# Nanobody contacts on the RusA resolvase

A phenylalanine on a strand near the N-terminus is the landmark of this site, with further strands beside it and a polar helix to one side. The target is the crossover junction endodeoxyribonuclease RusA from Mitsuokella, and the binder is a nanobody (VHH). All structures and binding outcomes described here were computed, and none was measured.

Target sequence: MTKELFITIPVPITENHAFFYRKGMKILNKRGKEWMKNAEDSMRVAMEEQGWQTVNNEKVIVELWHYWPDKRVRDCSNSLKLLCDSIQNAGIVNNDRWLLCRQQDFSVDRENPRLEMRIRRFNNE

Starting nanobody: QVQLQESGGGLVQAGGSLRLSCAASGSKVRINDMGWYRQAPGKQRELVAAIFLSKITIYANSVKGRFTISRDNAANTVYLQMNSLKPEDTAVYYCNVQEIKGDVPFPIYWGQGTQVTVSS

Modelled complex:
Amino acid sequence: MTKELFITIPVPITENHAFFYRKGMKILNKRGKEWMKNAEDSMRVAMEEQGWQTVNNEKVIVELWHYWPDKRVRDCSNSLKLLCDSIQNAGIVNNDRWLLCRQQDFSVDRENPRLEMRIRRFNNE
Amino acid sequence: QVQLQESGGGLVQAGGSLRLSCAASGSKVRINDMGWYRQAPGKQRELVAAIFLSKITIYANSVKGRFTISRDNAANTVYLQMNSLKPEDTAVYYCNVQEIKGDVPFPIYWGQGTQVTVSS
Repeated sequence: MTKELFITIPVPITENHAFFYRKGMKILNKRGKEWMKNAEDSMRVAMEEQGWQTVNNEKVIVELWHYWPDKRVRDCSNSLKLLCDSIQNAGIVNNDRWLLCRQQDFSVDRENPRLEMRIRRFNNE
Repeated sequence: QVQLQESGGGLVQAGGSLRLSCAASGSKVRINDMGWYRQAPGKQRELVAAIFLSKITIYANSVKGRFTISRDNAANTVYLQMNSLKPEDTAVYYCNVQEIKGDVPFPIYWGQGTQVTVSS
């Protein structure tokens, strides 16, 4: 059985560009909805093809390599909540509280901006 | 549309080696992930190895240390070097690619498969 899942999805948009606020409520805008739908669809296909079953109530490591579309200053953490919500919604885990997200590296790829992810169960002694 | 052609399979004795190739072709094709899967008779298809456009690699535990995946991005071709082959590696091997096309979802394509048979 494969203990690892690999997925490439569109590079995440930041919370500033995915949400707006109304009366203290954070509301997902059209760009955010489209990004999440596309990411979640890709995750579900990867789960099916690679035989990943939902991990329930166990730690899962999410290794992240960002390839940004330009050299603008970006904080990888600003998109993390959207990503973790998507990982949960796709069914990789039952709850995103179990996700251990680890930024590995970032770079620029103007022709193919993307997020490469390797997902695996936490090995604990 | 993307067309995939696997090659390099065949019959080999245990302990032997094979090198599989899979070339993706099509008009102005751009490829993200590439991978190798296998399916033995009576078993579910399983991931063998995968490689990102960045060339970061992923391997099934059963093949780590014996198999090496690589890619030639200019040729849109993925390779699987299979060393120290065992009878349990006998299967039809399929390549799989994810095209970079528009926003999403990225289309996934499968090859026809190539038979690998490892005799004892």

Residues are numbered sequentially along each chain, not by an antibody scheme. In the starting model, the target's phenylalanine, F6, was surrounded by the binder's D33, L47, A50, F52 and I58. CDR1 reached the target loop containing E111 and N112, while CDR3 lay against the target's I9, P10 and helix. Each mutant was built on the working design, meaning the best one so far, and compared with it. All mutations are in the binder.

## The aromatic contacts

F106Y, in CDR3, was predicted to be neutral and was not kept. The original phenylalanine packed against the target's I9 and P10, whereas the tyrosine found no stable partner. The binder's neighbouring P105 meanwhile came to rest on V45 of the target helix. That contact may have offset the loss, or the original packing may have been worth little.

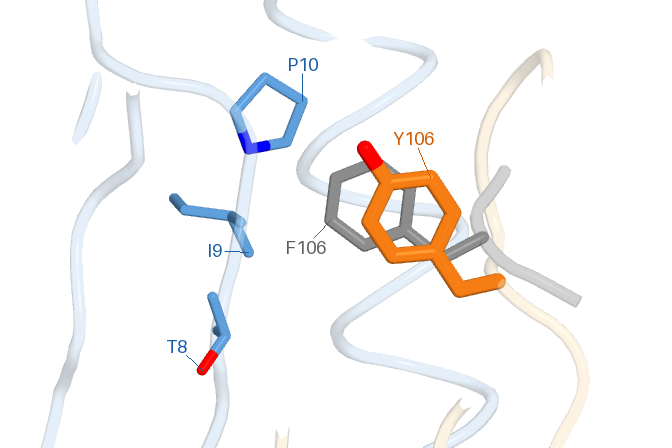
F106Y near target T8, I9 and P10, with the old side chain in gray, the new one in orange and target residues in blue. Dashes in these pictures mark polar contacts in a single prediction; the text follows the consensus of the predictions, so the two can differ.

For F52Y, in CDR2, predicted binding was greatly reduced. F52 had lain against the target's F6, E116 and M117, bridging strands in the middle of the site, and the mutant could not be placed on the target with confidence. Tyrosine differs only by a hydroxyl, but a buried hydroxyl needs both room and a hydrogen-bond partner. This spot probably offered too little of one or the other.

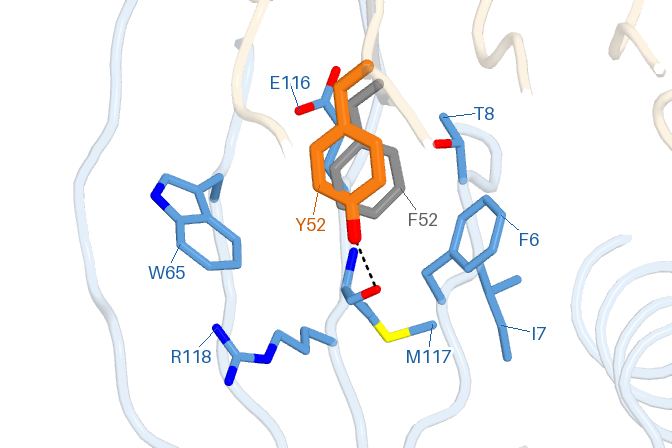
F52Y among target F6, I7, T8, W65, E116, M117 and R118.

## Around the target's F6 and T8

The CDR2 mutation I58N was predicted to be helpful, and this mutant became the working design. The isoleucine had packed against the target's E4, F6 and R118, while the asparagine retained only F6. Nearby contacts rearranged: the binder's N32 gained packing on target T8, F52 on I7 and I56 on F6. The binder's D33 left F6, and its Y37 left target Q50. A small polar side chain plausibly suited a position flanked by charged residues, and may have let the rest of CDR2 settle onto the strand.

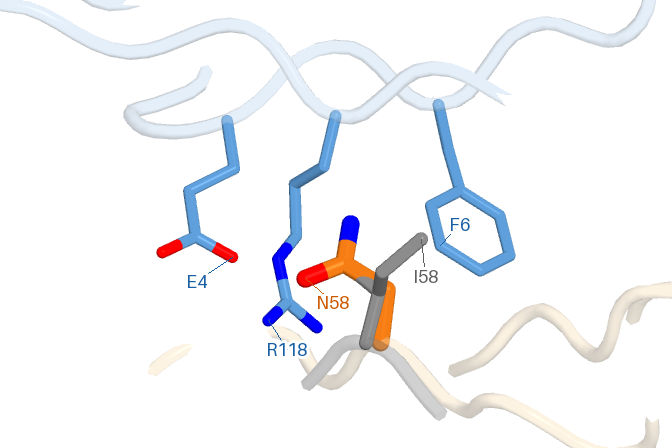
I58N beside target E4, F6 and R118.

The CDR1 pair N32S/D33L left predicted binding essentially unchanged and was not carried forward. Serine packed on the target's T8 as asparagine had. Leucine gave up the aspartate's hydrogen bonds to T8, including one to its backbone, and leaned on target F6 instead. The binder's Y37 and I108 picked up packing on target Q50 and V45 respectively, while I56 lost F6. The result looked like an even trade of polar contact for nonpolar contact.

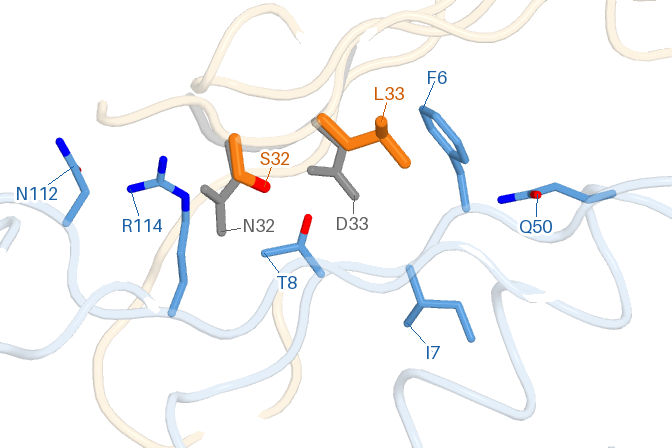
N32S/D33L with target F6, I7, T8, Q50, N112 and R114.

The predicted effect of T57I, in CDR2, was negative. The backbone of T57 had formed a hydrogen bond with the target's R118. With isoleucine that bond was gone, and the residue only grazed target F6 and R118. Because the lost bond belonged to the main chain, the larger, nonpolar side chain presumably acted indirectly, by shifting this stretch of CDR2.

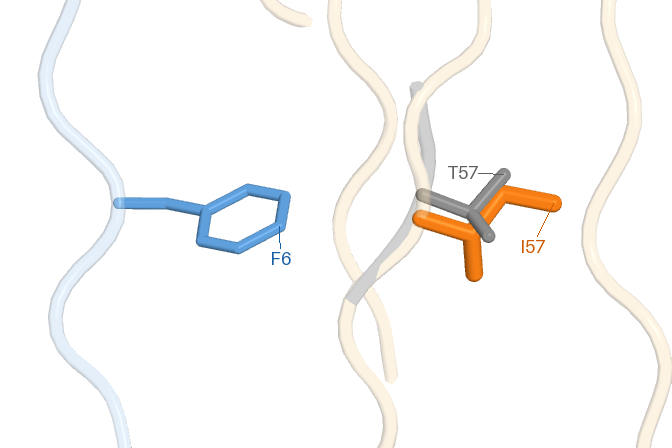
T57I near target F6.

## The CDR3 loop and its neighbours

I51T/F106A, spanning CDR2 and CDR3, was predicted to be strongly deleterious. No reliable complex emerged for it. I51 had made only glancing contact with the target's F6, and F106 had packed on target P10. Position 51 usually faces into a nanobody's core, so a polar threonine could have loosened the support for F52. Alanine at 106 also removed a whole ring from CDR3. The two effects could not be separated.

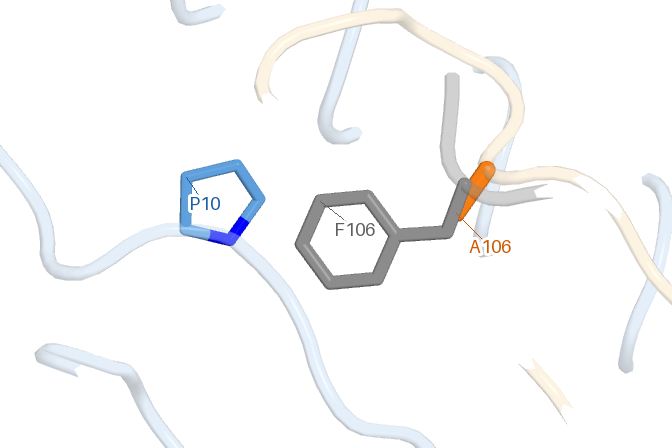
F106A near target P10, with the mutant laid onto the working design's pose.

D103E, in CDR3, was predicted to be harmless, but offered no gain and was set aside. The aspartate had no lasting contact with the target. In the mutant, the backbone at this position formed a hydrogen bond with N38 of the target helix. The swap preserved the charge at an apparently exposed position, and the new bond seemed to add little.

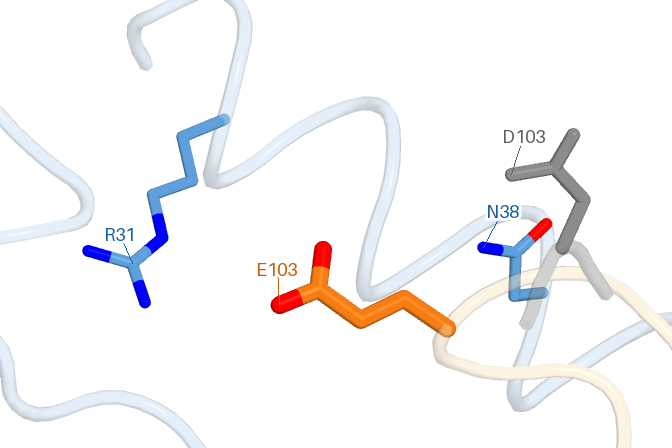
D103E near target R31 and N38, with the earlier binder laid onto the mutant's pose.

Predicted binding fell sharply with D33G/I100V, in CDR1 and CDR3. Glycine lost the aspartate's hydrogen bonds to the target's T8 and made no consistent contact in their place. Valine, shorter than isoleucine by a carbon, only brushed target N112, where I100 had packed. Leucine had been tolerated at 33 alongside N32S, so the loss of those hydrogen bonds was unlikely to be the whole story. An empty space at 33, a more flexible backbone or the trimmed side chain at 100 could each have contributed.

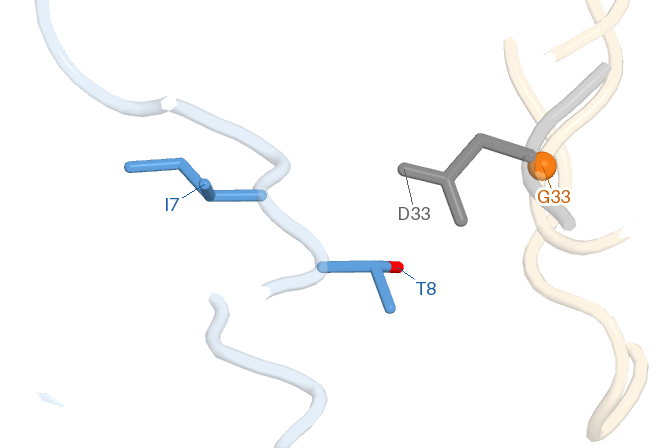
D33G beside target I7 and T8.

I108L, in CDR3, was predicted to be very harmful. The isoleucine had been just within reach of V45 on the target helix, and the leucine held no contact with the target. So small a loss did not explain so large an effect. The different branching may have altered how CDR3 sat, but the contacts did not establish this.

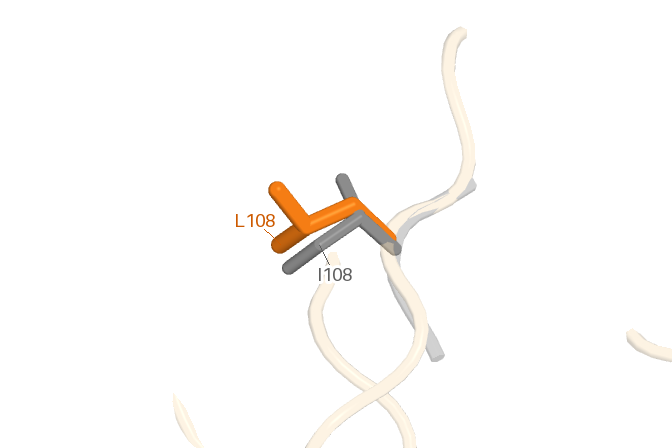
I108L, with the earlier binder laid onto the mutant's pose and no target residue close enough to be drawn.

## The strands and the E111 loop

The CDR2 pair F52E/I56L had a strongly negative predicted effect. F52 had covered the target's F6, I7, E116 and M117, and I56 had packed on target F6 and W65. The mutant's position on the target was left uncertain. Glutamate replaced a ring with a negative charge on a largely nonpolar patch, right beside the target's acidic E116. Given the earlier result with tyrosine, position 52 was the likelier cause, although I56L was not tested alone.

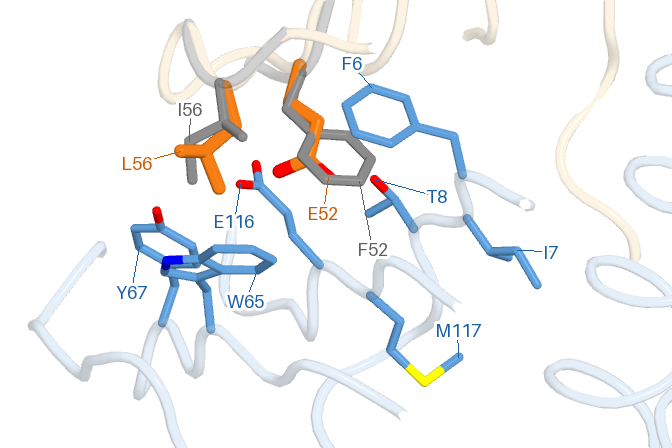
F52E/I56L among target F6, I7, T8, W65, Y67, E116 and M117, with the mutant laid onto the working design's pose.

With R30L/N58K, in CDR1 and CDR2, predicted binding was much reduced. Again there was no dependable model of the complex. R30 had formed a hydrogen bond to the backbone of the target's E111, which a leucine side chain cannot do. N58 had packed on target F6, and lysine brought a long, positive side chain close to target R118. Either the missing bond or crowding and repulsion at 58 could have been responsible.

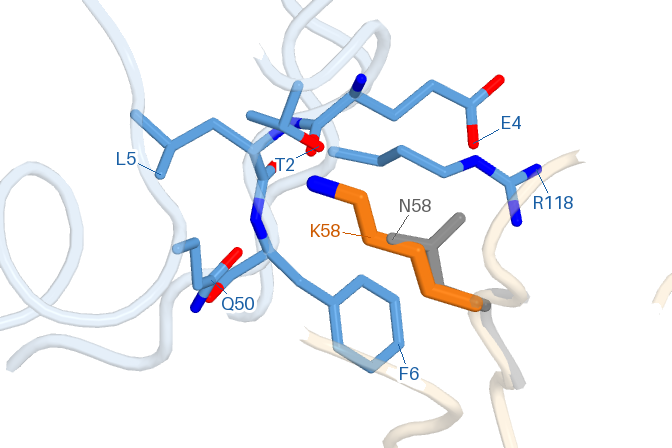
N58K near target E4, F6, Q50 and R118, with the mutant laid onto the working design's pose.

R30Y/I51L, also in CDR1 and CDR2, was predicted to be severely deleterious and gave no trustworthy binding geometry. Tyrosine lacks the charge and flexibility of the arginine that had reached the backbone of target E111. Leucine reshaped position 51, which had only light contact with target F6 and probably served a structural role. Both positions had now appeared repeatedly in poorly rated mutants, but always with a second mutation, so neither could be blamed individually.

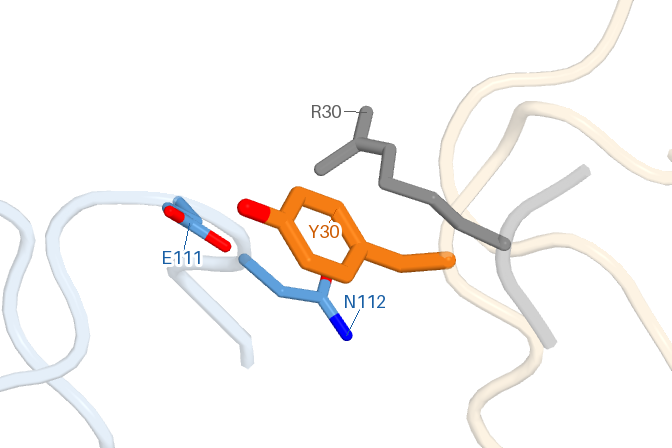
R30Y near target E111 and N112, with the mutant laid onto the working design's pose.

## The helix side

The CDR3 pair V104F/I108H was predicted to be beneficial, and both mutations entered the working design. V104 had only skimmed the target's N38, but phenylalanine reached across to pack on target T8, I9 and P10. I108 had been at the fringe of target V45, whereas histidine packed on V45 and E49 and formed a hydrogen bond with E49. The binder's P105 and Y37 also gained packing on target S42 and Q50 respectively.

There were apparent costs. The binder's F106 left target P10, N32 left T8, and D33 lost its bond to the T8 backbone while sitting close to the like-charged target E116. Both new side chains looked well matched, with a nonpolar ring on a mostly nonpolar patch and a polar ring beside a glutamate. Their separate contributions were unknown.

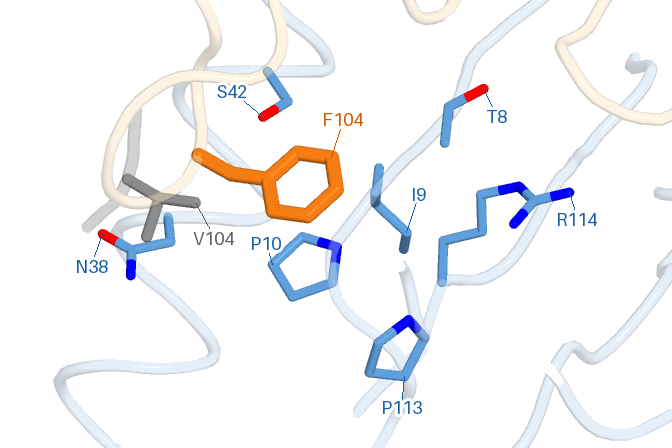
V104F with target T8, I9, P10, N38, S42, P113 and R114.

I100V/D103E, both in CDR3, was predicted to be highly harmful. I100 had lightly touched the target's N112, but the valine packed on target F6, suggesting that the loop or the whole binder had shifted. Position 103 lost its faint contact with target N38. The binder's F104 came off target T8 and I9, although D33 gained packing on T8 and moved clear of E116. Since D103E had been neutral on the previous working design, and I100V had already featured in a large predicted loss, suspicion fell on the valine. It was never isolated.

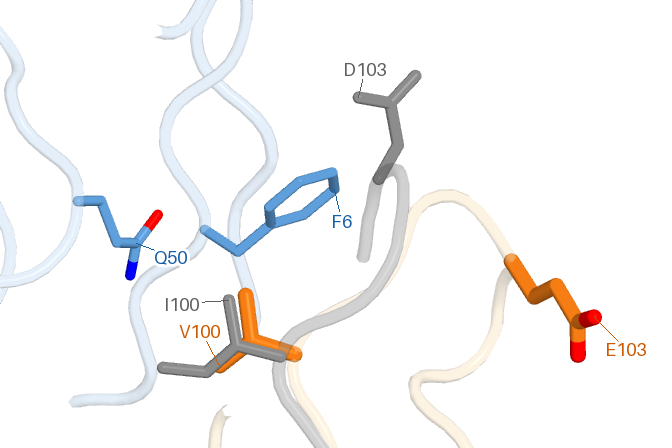
I100V/D103E with target F6 and Q50, the earlier binder laid onto the mutant's pose.

Predicted binding was about the same with the CDR3 pair D103E/P107Y, which was not adopted. The glutamate formed a salt bridge with the target's R31, replacing the aspartate's marginal contact with target N38. Neither proline nor tyrosine at 107 engaged the target steadily. The binder's N32 and D33 recovered their lost contacts with target T8, D33 moved away from target E116, and the binder's N96 formed a hydrogen bond with target E49. Against this, the binder's S54 lost a hydrogen bond to target Y67, and F104 lost T8. Gains and losses seem to have cancelled, and an exposed salt bridge is often worth little in water.

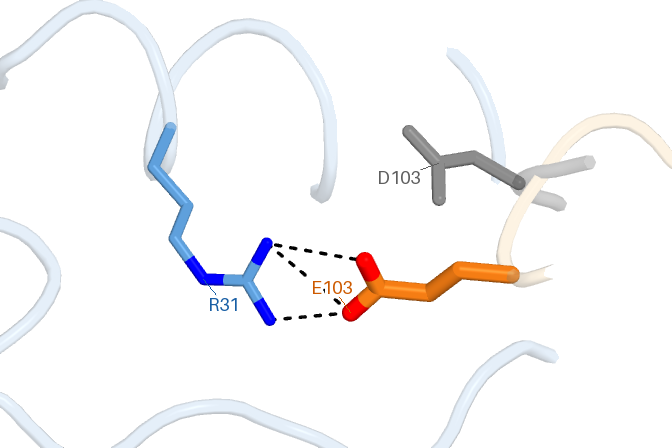
D103E near target R31, with the earlier binder laid onto the mutant's pose.

## The rim at the target's N112 and R114

L53Q, in CDR2, was predicted to be neutral and was not retained. Leucine had packed on the target's N112 and R114. Glutamine still lay along R114 and formed hydrogen bonds with both, but the backbone of the binder's S54 lost its bond to target E116. This polar rim appeared to accept either nonpolar packing or hydrogen bonding from a side chain of about this size.

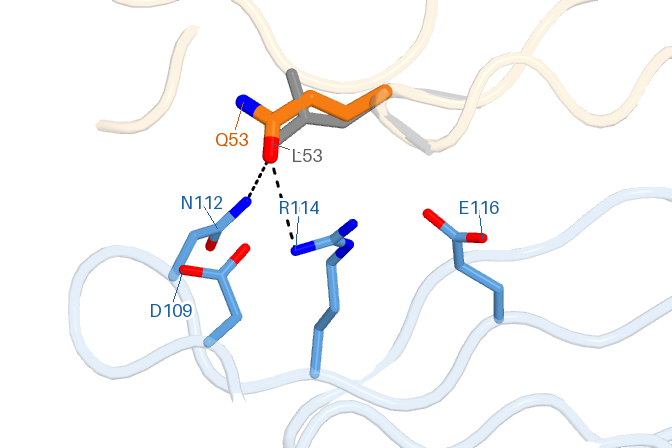
L53Q among target D109, N112, R114 and E116.

## The resulting interface

The best design overall carried I58N/V104F/I108H. Its predicted binding was improved over the starting nanobody, and its interface was modelled with confidence.

Final nanobody: QVQLQESGGGLVQAGGSLRLSCAASGSKVRINDMGWYRQAPGKQRELVAAIFLSKITNYANSVKGRFTISRDNAANTVYLQMNSLKPEDTAVYYCNVQEIKGDFPFPHYWGQGTQVTVSS

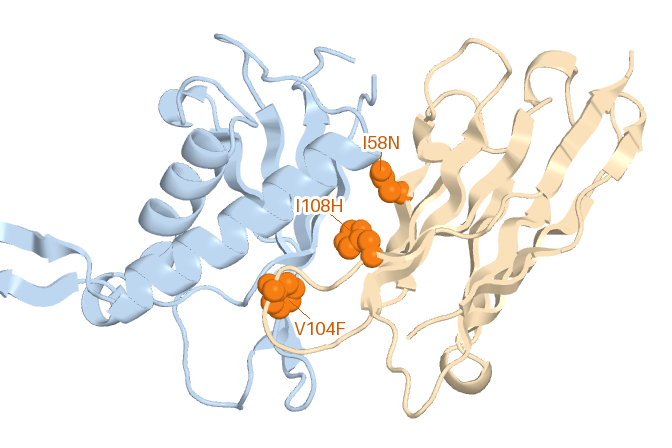
The whole final complex, with the target in pale blue, the binder in pale orange and the side chains that differ from the start as orange spheres.

## What this target wants from a binder

The predictions favored a nonpolar centre over the target's F6. The binder's F52 spanned target F6, I7, E116 and M117, flanked by A50 and I56, and even an added hydroxyl at 52 was strongly disfavored. Polar contacts bordered this centre: the binder's S54 bonded to target Y67 and E116, and the backbone of T57 to target R118. At binder position 58, between the target's E4 and R118, a small polar asparagine was preferred to isoleucine.

In CDR3, the favored combination was phenylalanine at 104, covering target T8, I9 and P10, with histidine at 108, packing on the helix and bonding to target E49. The framework residues Y37, L47 and W110 added packing around target E49 and Q50. Binder positions 53, 103 and 107 tolerated the substitutions tried in at least one mutant, as did 32 and 33 in the N32S/D33L pair, but extra polar contacts at the edges brought no clear predicted gain.

The predictions argued against polar or charged groups at binder position 52, isoleucine at 57 and leucine at 108. On the weaker evidence of paired mutations, they also favored keeping R30, I51 and I100, and avoiding glycine at 33, lysine at 58 and alanine at 106.